# Mutating a nanobody against a putative transcriptional regulator

The target was a putative transcriptional regulator from Enterobacteriaceae, possibly just one domain of it.

Target sequence: MQREDVLGEALKLLELQGIANTTLEMVAERVDYPLDELRRFWPDKEAILYDALRYLSQQIDVWRRQLMLDETQTAEQKVAGTLSGVIGVR

Starting nanobody, numbered sequentially along the chain: QVQLVETGGGLVQAGGSLRLSCAASGNTFNIVRVGWYRQAPGKQRELVAAIDPEGETNYADSVQGRFTISRDNAKNAVYLQMNSLTPEDTAVYFCNAIELLSIFTLRTTNYWGQGTQVTVSS

Predicted complex (target, then binder):
């Protein structure tokens, strides 16, 4: 179980239903991981959401650097590379 | 929605300077890049310079050191200072803005101005 996979699933829950409706149990269920084991890394919802949002911020910074180098002129652009694949954009 | 209007184009002799302006109106809160493109007759549109909300910039190799992109947040405007112009800089210059529609999917859309003609005579 990769740390980034867990944080990615937490971010998907945040997008779908917001902070108030997201629980640590829901994240554990999405990654098919025992809740007790998940709590060893993130004891509560606030801990995992803090790390998930920090991870998202880092991924957005990578994406912004790639965007500044992008010379294309299409009306919709897909960010090439690992960022889109990691956080499941689309 | 965002609307972009370019001004400042014109005729100038080689070695001269021009300053292009791009005024933005509408909701610019989620604009993550503003750039200048140019298109010469018979050529593809190419990126000239770009600037982000933090002030980071990028330039095409052909204009590096001669052109400077800058912004004025109070006027909601972006500028392209063009120095040491040559006939190869002759083109229609377009302002472009990229809006981020979702931080989770990183989906974007583009806005374009109508363009302003720059003509550099020898």
């Amino acid at each position: 179980m990769q740390r980034e996979d867990v944080l990615g699933e937490a971010l998907k829950l945040l997008e779908l239903q917001g902070i108030a409706n997201t629980t640590l149990e829901m994240v554990a269920e999405r990654v098919d991981y025992p809740l007790d084991e998940l709590r060893r890394f993130w004891p509560d919802k606030e801990a995992i959401l803090y790390d998930a949002l920090r991870y998202l911020s880092q991924q957005i910074d990578v994406w912004r650097r790639q965007l500044m180098l992008d010379e294309t002129q299409t009306a919709e652009q897909k960010v090439a590379g690992t960022l889109s694949g990691v956080i499941g954009v689309r | 929605q965002v609307q972009l209007v370019e001004t400042g184009g014109g005729l100038v002799q080689a070695g001269g300077s021009l300053r292009l302006s791009c005024a933005a109106s509408g909701n610019t809160f989620n604009i993550v890049r503003v750039g200048w493109y140019r298109q010469a007759p018979g050529k593809q549109r190419e990126l000239v310079a770009a600037i982000d909300p933090e002030g980071e910039t990028n330039y095409a190799d052909s204009v590096q050191g001669r052109f400077t992109i800058s912004r004025d947040n109070a006027k909601n405007a972006v500028y392209l200072q063009m120095n040491s112009l040559t006939p190869e800089d002759t083109a229609v210059y377009f302002c472009n803005a990229i809006e981020l529609l979702s931080i989770f999917t990183l989906r974007t859309t583009n806005y374009w101005g109508q363009g302003t003609q720059v003509t550099v005579s020898s």

Every structure here was computed, and every verdict on binding came from a prediction about the interface, with nothing measured.

## R33L + N110Y

Our first candidate, R33L + N110Y, ranked worse than the starting nanobody, which remained the parent sequence. In CDR1, R33 had hydrogen-bonded to the backbone of target L67 and D70 and packed against L67 and M68. N110, in CDR3, had only grazed target T74. The candidate could not be placed reliably. Leucine's inability to make side-chain hydrogen bonds was a plausible cause, though the tyrosine may have contributed.

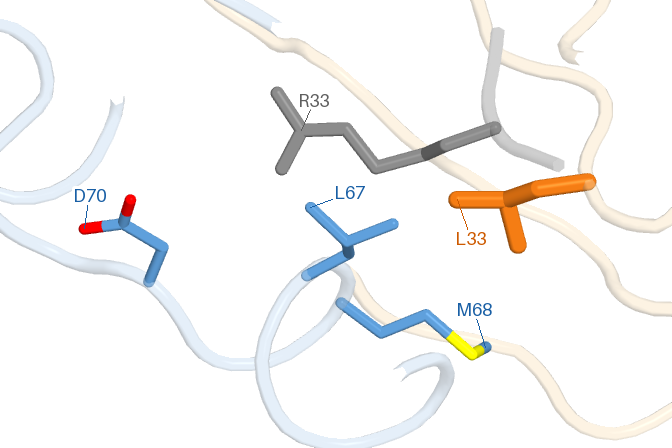
R33L beside target L67, M68 and D70, with the old side chain gray, the new one orange and target residues blue. The close-ups each come from a single predicted structure, whose polar contacts are dashed; the text follows the consensus of the predictions, so the two can differ.

## F104R

F104R brought a predicted loss. This CDR3 phenylalanine had rested against target E15 and L56. One might expect arginine to pair with the glutamate, but no dependable binding mode emerged, suggesting that the ring's nonpolar surface was worth more here than a charge.

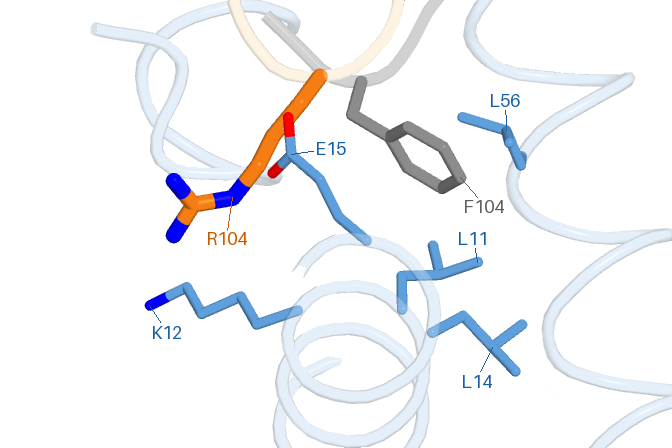
F104R, laid onto the parent's pose, with target L11, K12, L14, E15 and L56.

## N58P

With N58P, the candidate ranked worse. In CDR2, N58 had both packed against target M68 and hydrogen-bonded to its backbone. Proline cannot donate that bond and constrains the chain, either of which might explain why the modelled complex became uncertain.

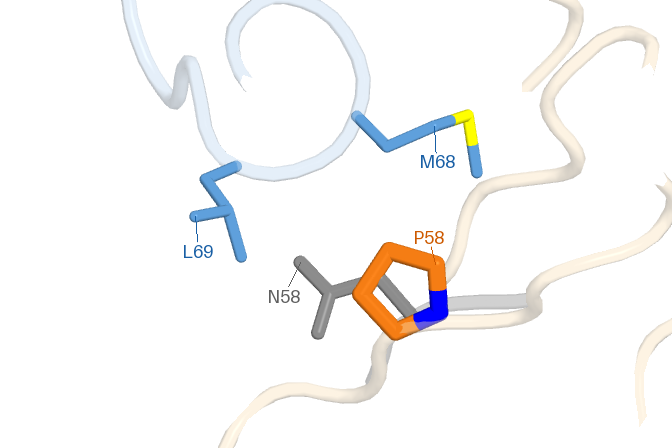
N58P, overlaid on the parent's pose, near target M68 and L69.

## R33S + L100F + S102N

R33S + L100F + S102N was predicted to diminish binding. Serine was probably too short to reproduce R33's backbone bonds. In CDR3, L100 had leaned on target W63, while S102 had scarcely reached target E15. Without a trustworthy structure, we could not divide the blame.

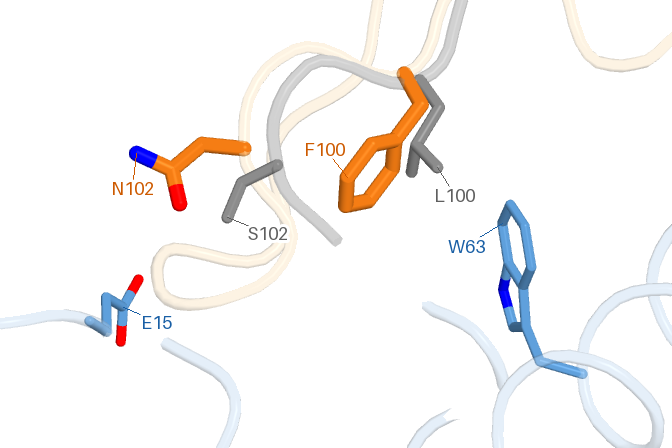
L100F and S102N, superimposed on the parent's pose, with target E15 and W63.

## N58T + S102T + I103F

Next, N58T + S102T + I103F ranked worse. Threonine replaced the asparagine that had bonded to the backbone of target M68, another threonine took the position near target E15, and a ring replaced the CDR3 isoleucine lying against target L56. The placement was unreliable, and no individual mutation could be singled out.

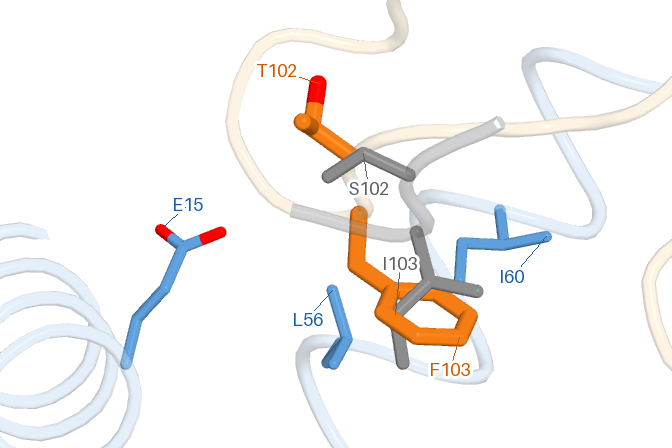
I103F and S102T alongside target E15, L56 and I60.

## D52P + S102N + L106N

A predicted loss followed D52P + S102N + L106N. D52 in CDR2 had touched target M68, and L106 in CDR3 had packed against target W63 and L83. No convincing complex formed in the model. A polar amide on that nonpolar surface seemed a likely liability, as did proline in CDR2, and we could not exclude S102N.

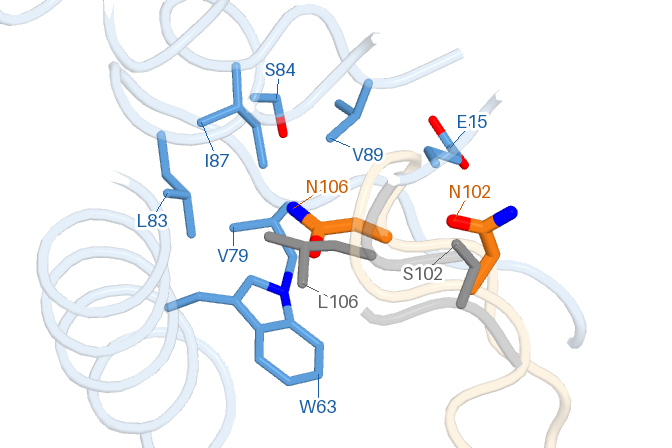
L106N and S102N, laid onto the parent's pose, with target E15, W63, V79, L83, S84, I87 and V89.

## L106H

L106H on its own ranked worse and left the binding mode unresolved. Histidine brought polar nitrogens to where leucine had met target W63 and L83, so we inferred that this patch preferred hydrocarbon.

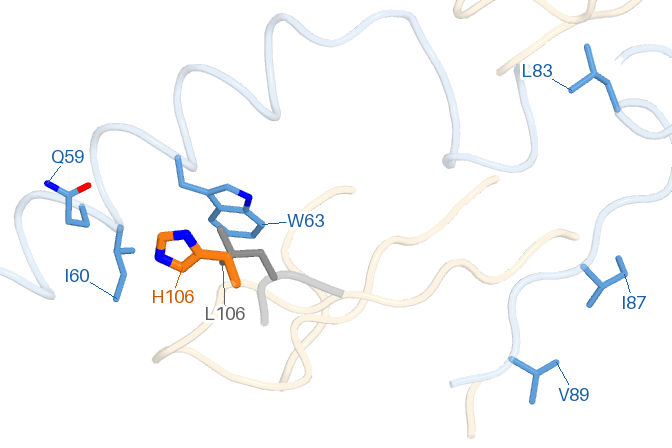
L106H among target Q59, I60, W63, L83, I87 and V89.

## R33E

R33E was predicted to diminish binding, and its position on the target was unclear. Glutamate could not donate arginine's hydrogen bonds to the backbone of target L67 and D70, and it would bring negative charge near D70. This single mutation supported our suspicion that R33 mattered.

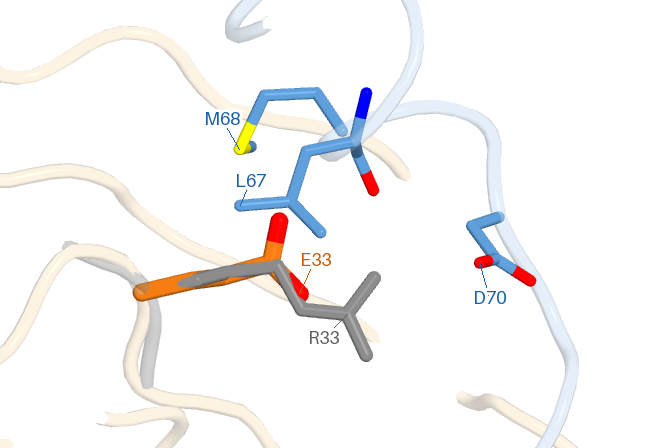
R33E, overlaid on the parent's pose, beside target L67, M68 and D70.

## L106Y + T108S

The pair L106Y + T108S ranked worse. Both original CDR3 residues had packed against target W63. Tyrosine added a ring and a hydroxyl, while serine removed a methyl group. With no credible arrangement to inspect, we could not tell which hurt.

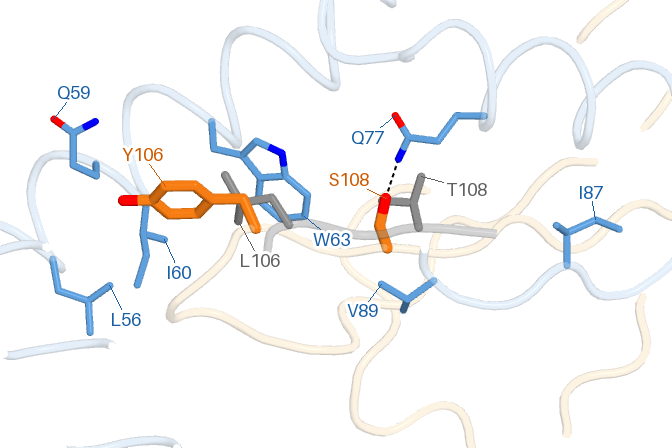
L106Y and T108S with target L56, Q59, I60, W63, Q77, I87 and V89.

## L106F

L106F brought a predicted gain and became the parent sequence. Where leucine had touched target W63 and L83, phenylalanine kept W63, gave up L83 and reached Q59, I60 and I87. Its ring apparently covered more of this largely nonpolar patch, without the polar atoms of histidine or tyrosine.

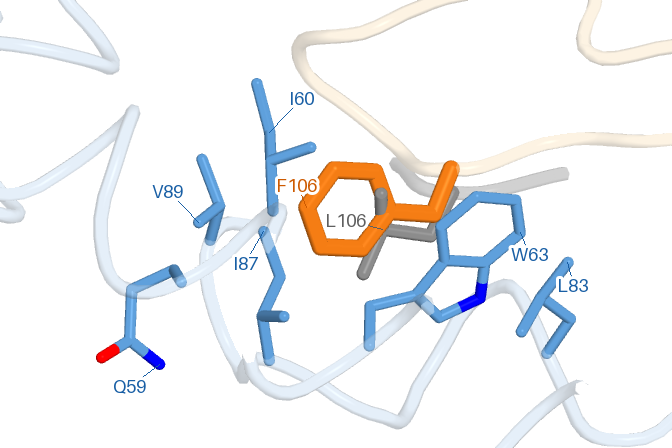
L106F amid target Q59, I60, W63, L83, I87 and V89.

## D52S

D52S left the ranking essentially unchanged, so we kept the parent sequence. Serine packed against target M68 as aspartate had, although the nanobody's framework residue W112 lost touch with target Q73. The negative charge at 52 appeared dispensable.

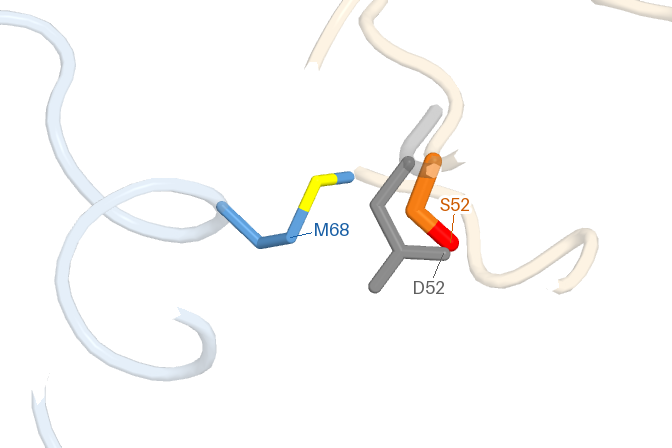
D52S next to target M68.

## A50R + N110W

For A50R + N110W, the predicted loss was large. A50 in CDR2 had only brushed target M68, and N110 had skimmed target Q73 and K78. Both replacements were much bulkier, and the model found no reliable fit. Crowding was a reasonable guess, since a residue that makes little contact may still have little room.

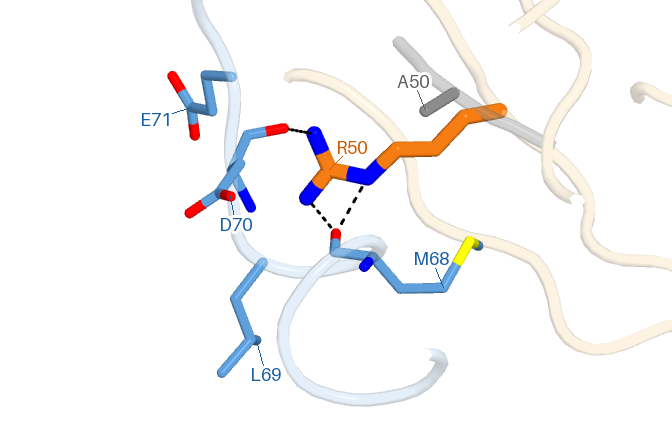
A50R near target M68, L69, D70 and E71.

## L100I

L100I ranked about level and was not kept. The nanobody shifted, but isoleucine packed against target W63 just as leucine had. Either branched hydrocarbon seemed adequate there.

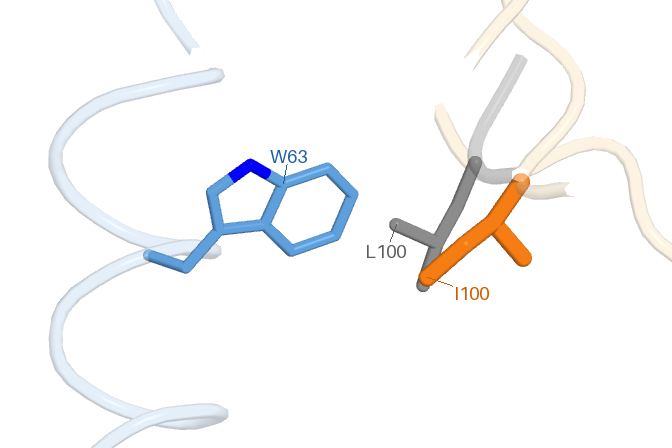
L100I beside target W63.

## D52L + F106L

D52L + F106L was predicted to boost binding, and it became the parent sequence. L52 kept the contact with target M68. The nanobody repositioned, and the restored L106 held target Q59, I60 and W63 while exchanging I87 for L56 and V89.

The network around target D70 changed too. It gained a salt bridge from the nanobody's R33, a hydrogen bond from framework Y37 and packing from framework L47. Meanwhile, R33 lost target M68 and its bond to the D70 backbone, and L47 left target E71. Because the reversion at 106 came with a new residue at 52, this did not show that leucine alone beat phenylalanine.

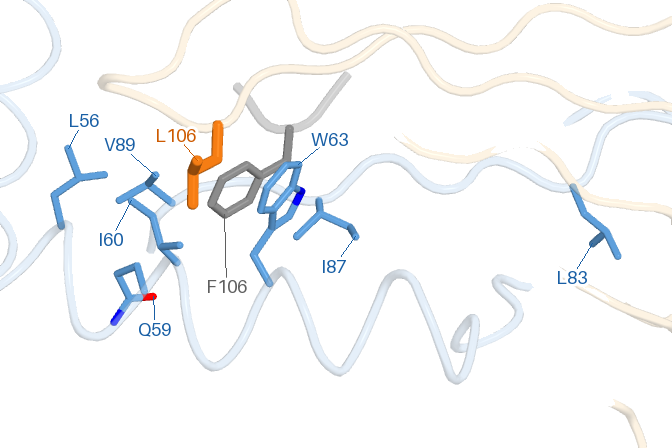
F106L with target L56, Q59, I60, W63, L83, I87 and V89.

## F104Y + R107K + N110D

The CDR3 candidate F104Y + R107K + N110D ranked worse. In a shifted complex, Y104 kept target L14 and E15 but traded L53 for L11. R107 had formed a salt bridge with target E15, whereas lysine only grazed E15 and T82. D110 came marginally into contact with target K78. The lost salt bridge was a plausible cause, though it was not tested alone.

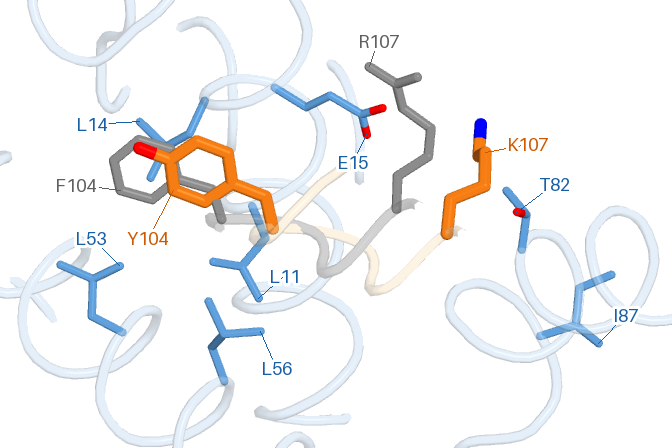
F104Y and R107K with target L11, L14, E15, L53, L56, T82 and I87.

## L100I + F104Y

L100I + F104Y made no appreciable difference to the ranking, and the parent sequence stayed. Despite some movement, I100 still met target W63, and Y104 retained phenylalanine's partners, target L14, E15 and L53. Tyrosine thus seemed tolerable, pointing toward R107K or N110D in the previous loss.

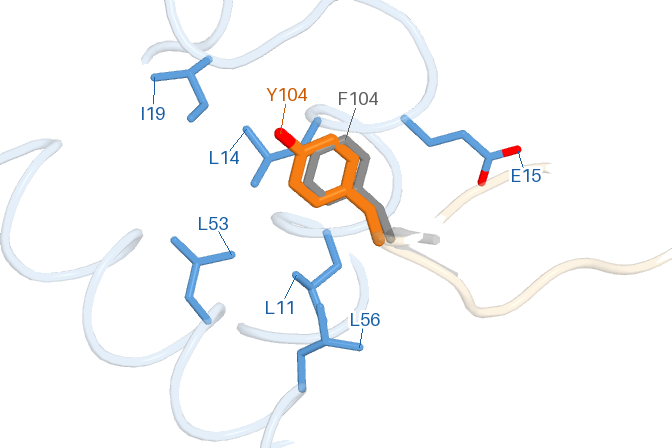
F104Y among target L11, L14, E15, I19, L53 and L56.

## T28I + L52N + S102G

T28I + L52N + S102G ranked better and was carried forward as the parent sequence. Position 28 in CDR1 had no persistent target contact before or after, and N52 packed against target M68 as leucine had. Glycine gave up most of serine's contact with target E15, but as the nanobody shifted, the backbones of its I103 and F104 gained hydrogen bonds to E15. R33 also regained target M68. Glycine may have let the loop settle more favorably, although no candidate isolated its effect.

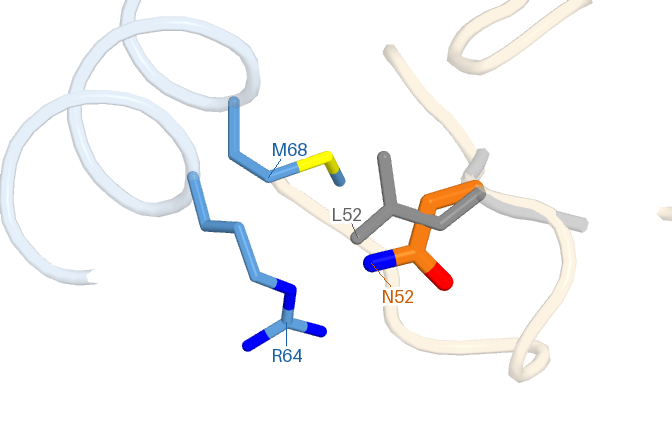
L52N near target R64 and M68.

## F29S + G102S + F104Y

F29S + G102S + F104Y yielded neither a predicted gain nor a loss, and we set it aside. Position 29 in CDR1 stayed clear of lasting contact. With another shift, S102 packed against target E15, and Y104 kept target L11, L14, E15 and L53. The backbone bonds from nanobody positions 103 and 104 to E15 disappeared, so those bonds alone probably did not explain the previous gain.

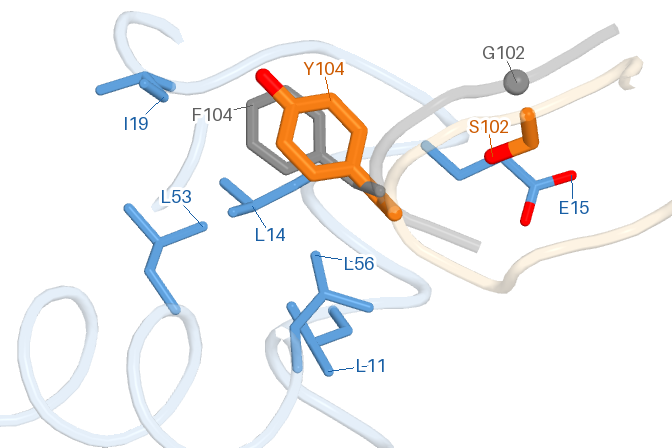
F104Y and G102S with target L11, L14, E15, I19, L53 and L56.

## N110S

With N110S, the ranking held about steady, and the parent sequence was retained. Neither side chain consistently touched the target. Elsewhere, the nanobody's L47 picked up target L69 and its T108 lost target W63, with no evident net effect.

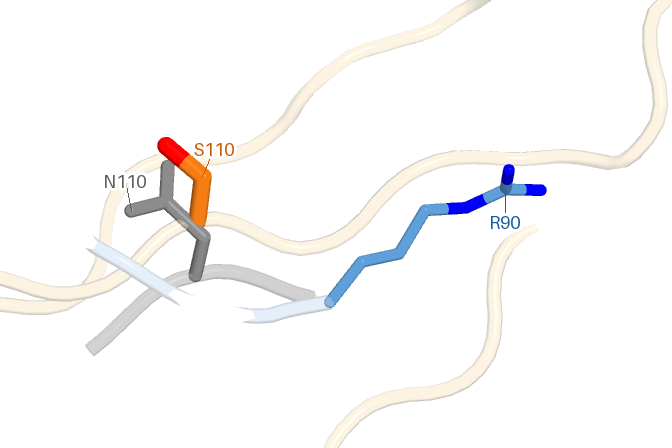
N110S shown with target R90.

## What this target wanted

The best design overall came from T28I + L52N + S102G. It differed from the start by T28I + D52N + S102G, with position 106 back at leucine. It ranked far better than the starting nanobody, though its predicted interface was only moderately confident.

Final sequence: QVQLVETGGGLVQAGGSLRLSCAASGNIFNIVRVGWYRQAPGKQRELVAAINPEGETNYADSVQGRFTISRDNAKNAVYLQMNSLTPEDTAVYFCNAIELLGIFTLRTTNYWGQGTQVTVSS

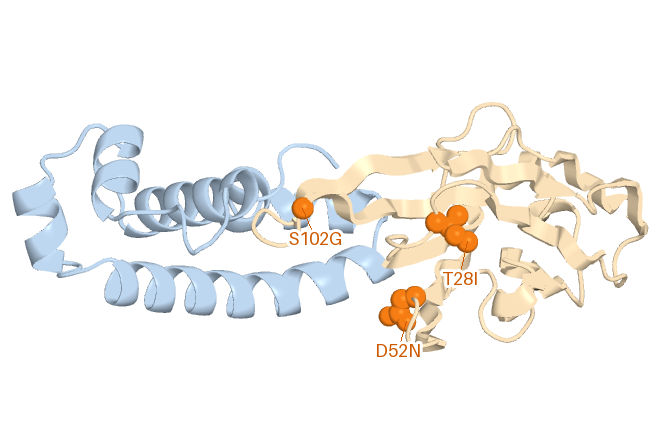
The final complex, with the target pale blue, the nanobody pale orange and side chains that differ from the start as orange spheres.

The predictions favored a nonpolar cover over the target's helical surface. The nanobody's V32, L100, L106 and T108 gathered around target W63, while V32 and I98 met target L67. Position 100 accepted leucine or isoleucine, and 106 suited leucine or phenylalanine. Position 104 worked with phenylalanine or tyrosine against target L11, L14, E15 and L53.

Polar contacts bordered this packing. The nanobody's R33 and N58 hydrogen-bonded to the backbone of target L67 and M68, respectively, and its E54 and E56 formed salt bridges with target R64. Position 52 accommodated several side chains against target M68. The best design paired asparagine there with glycine at 102 and backbone bonds from CDR3 to target E15.

On the nanobody, the predictions argued against glutamate at 33, proline at 58, arginine at 104 and histidine at 106. More tentatively, since the evidence came from combined mutations, they favored keeping R107, avoiding other polar groups at 106, and leaving bulky side chains out of 50 and 110.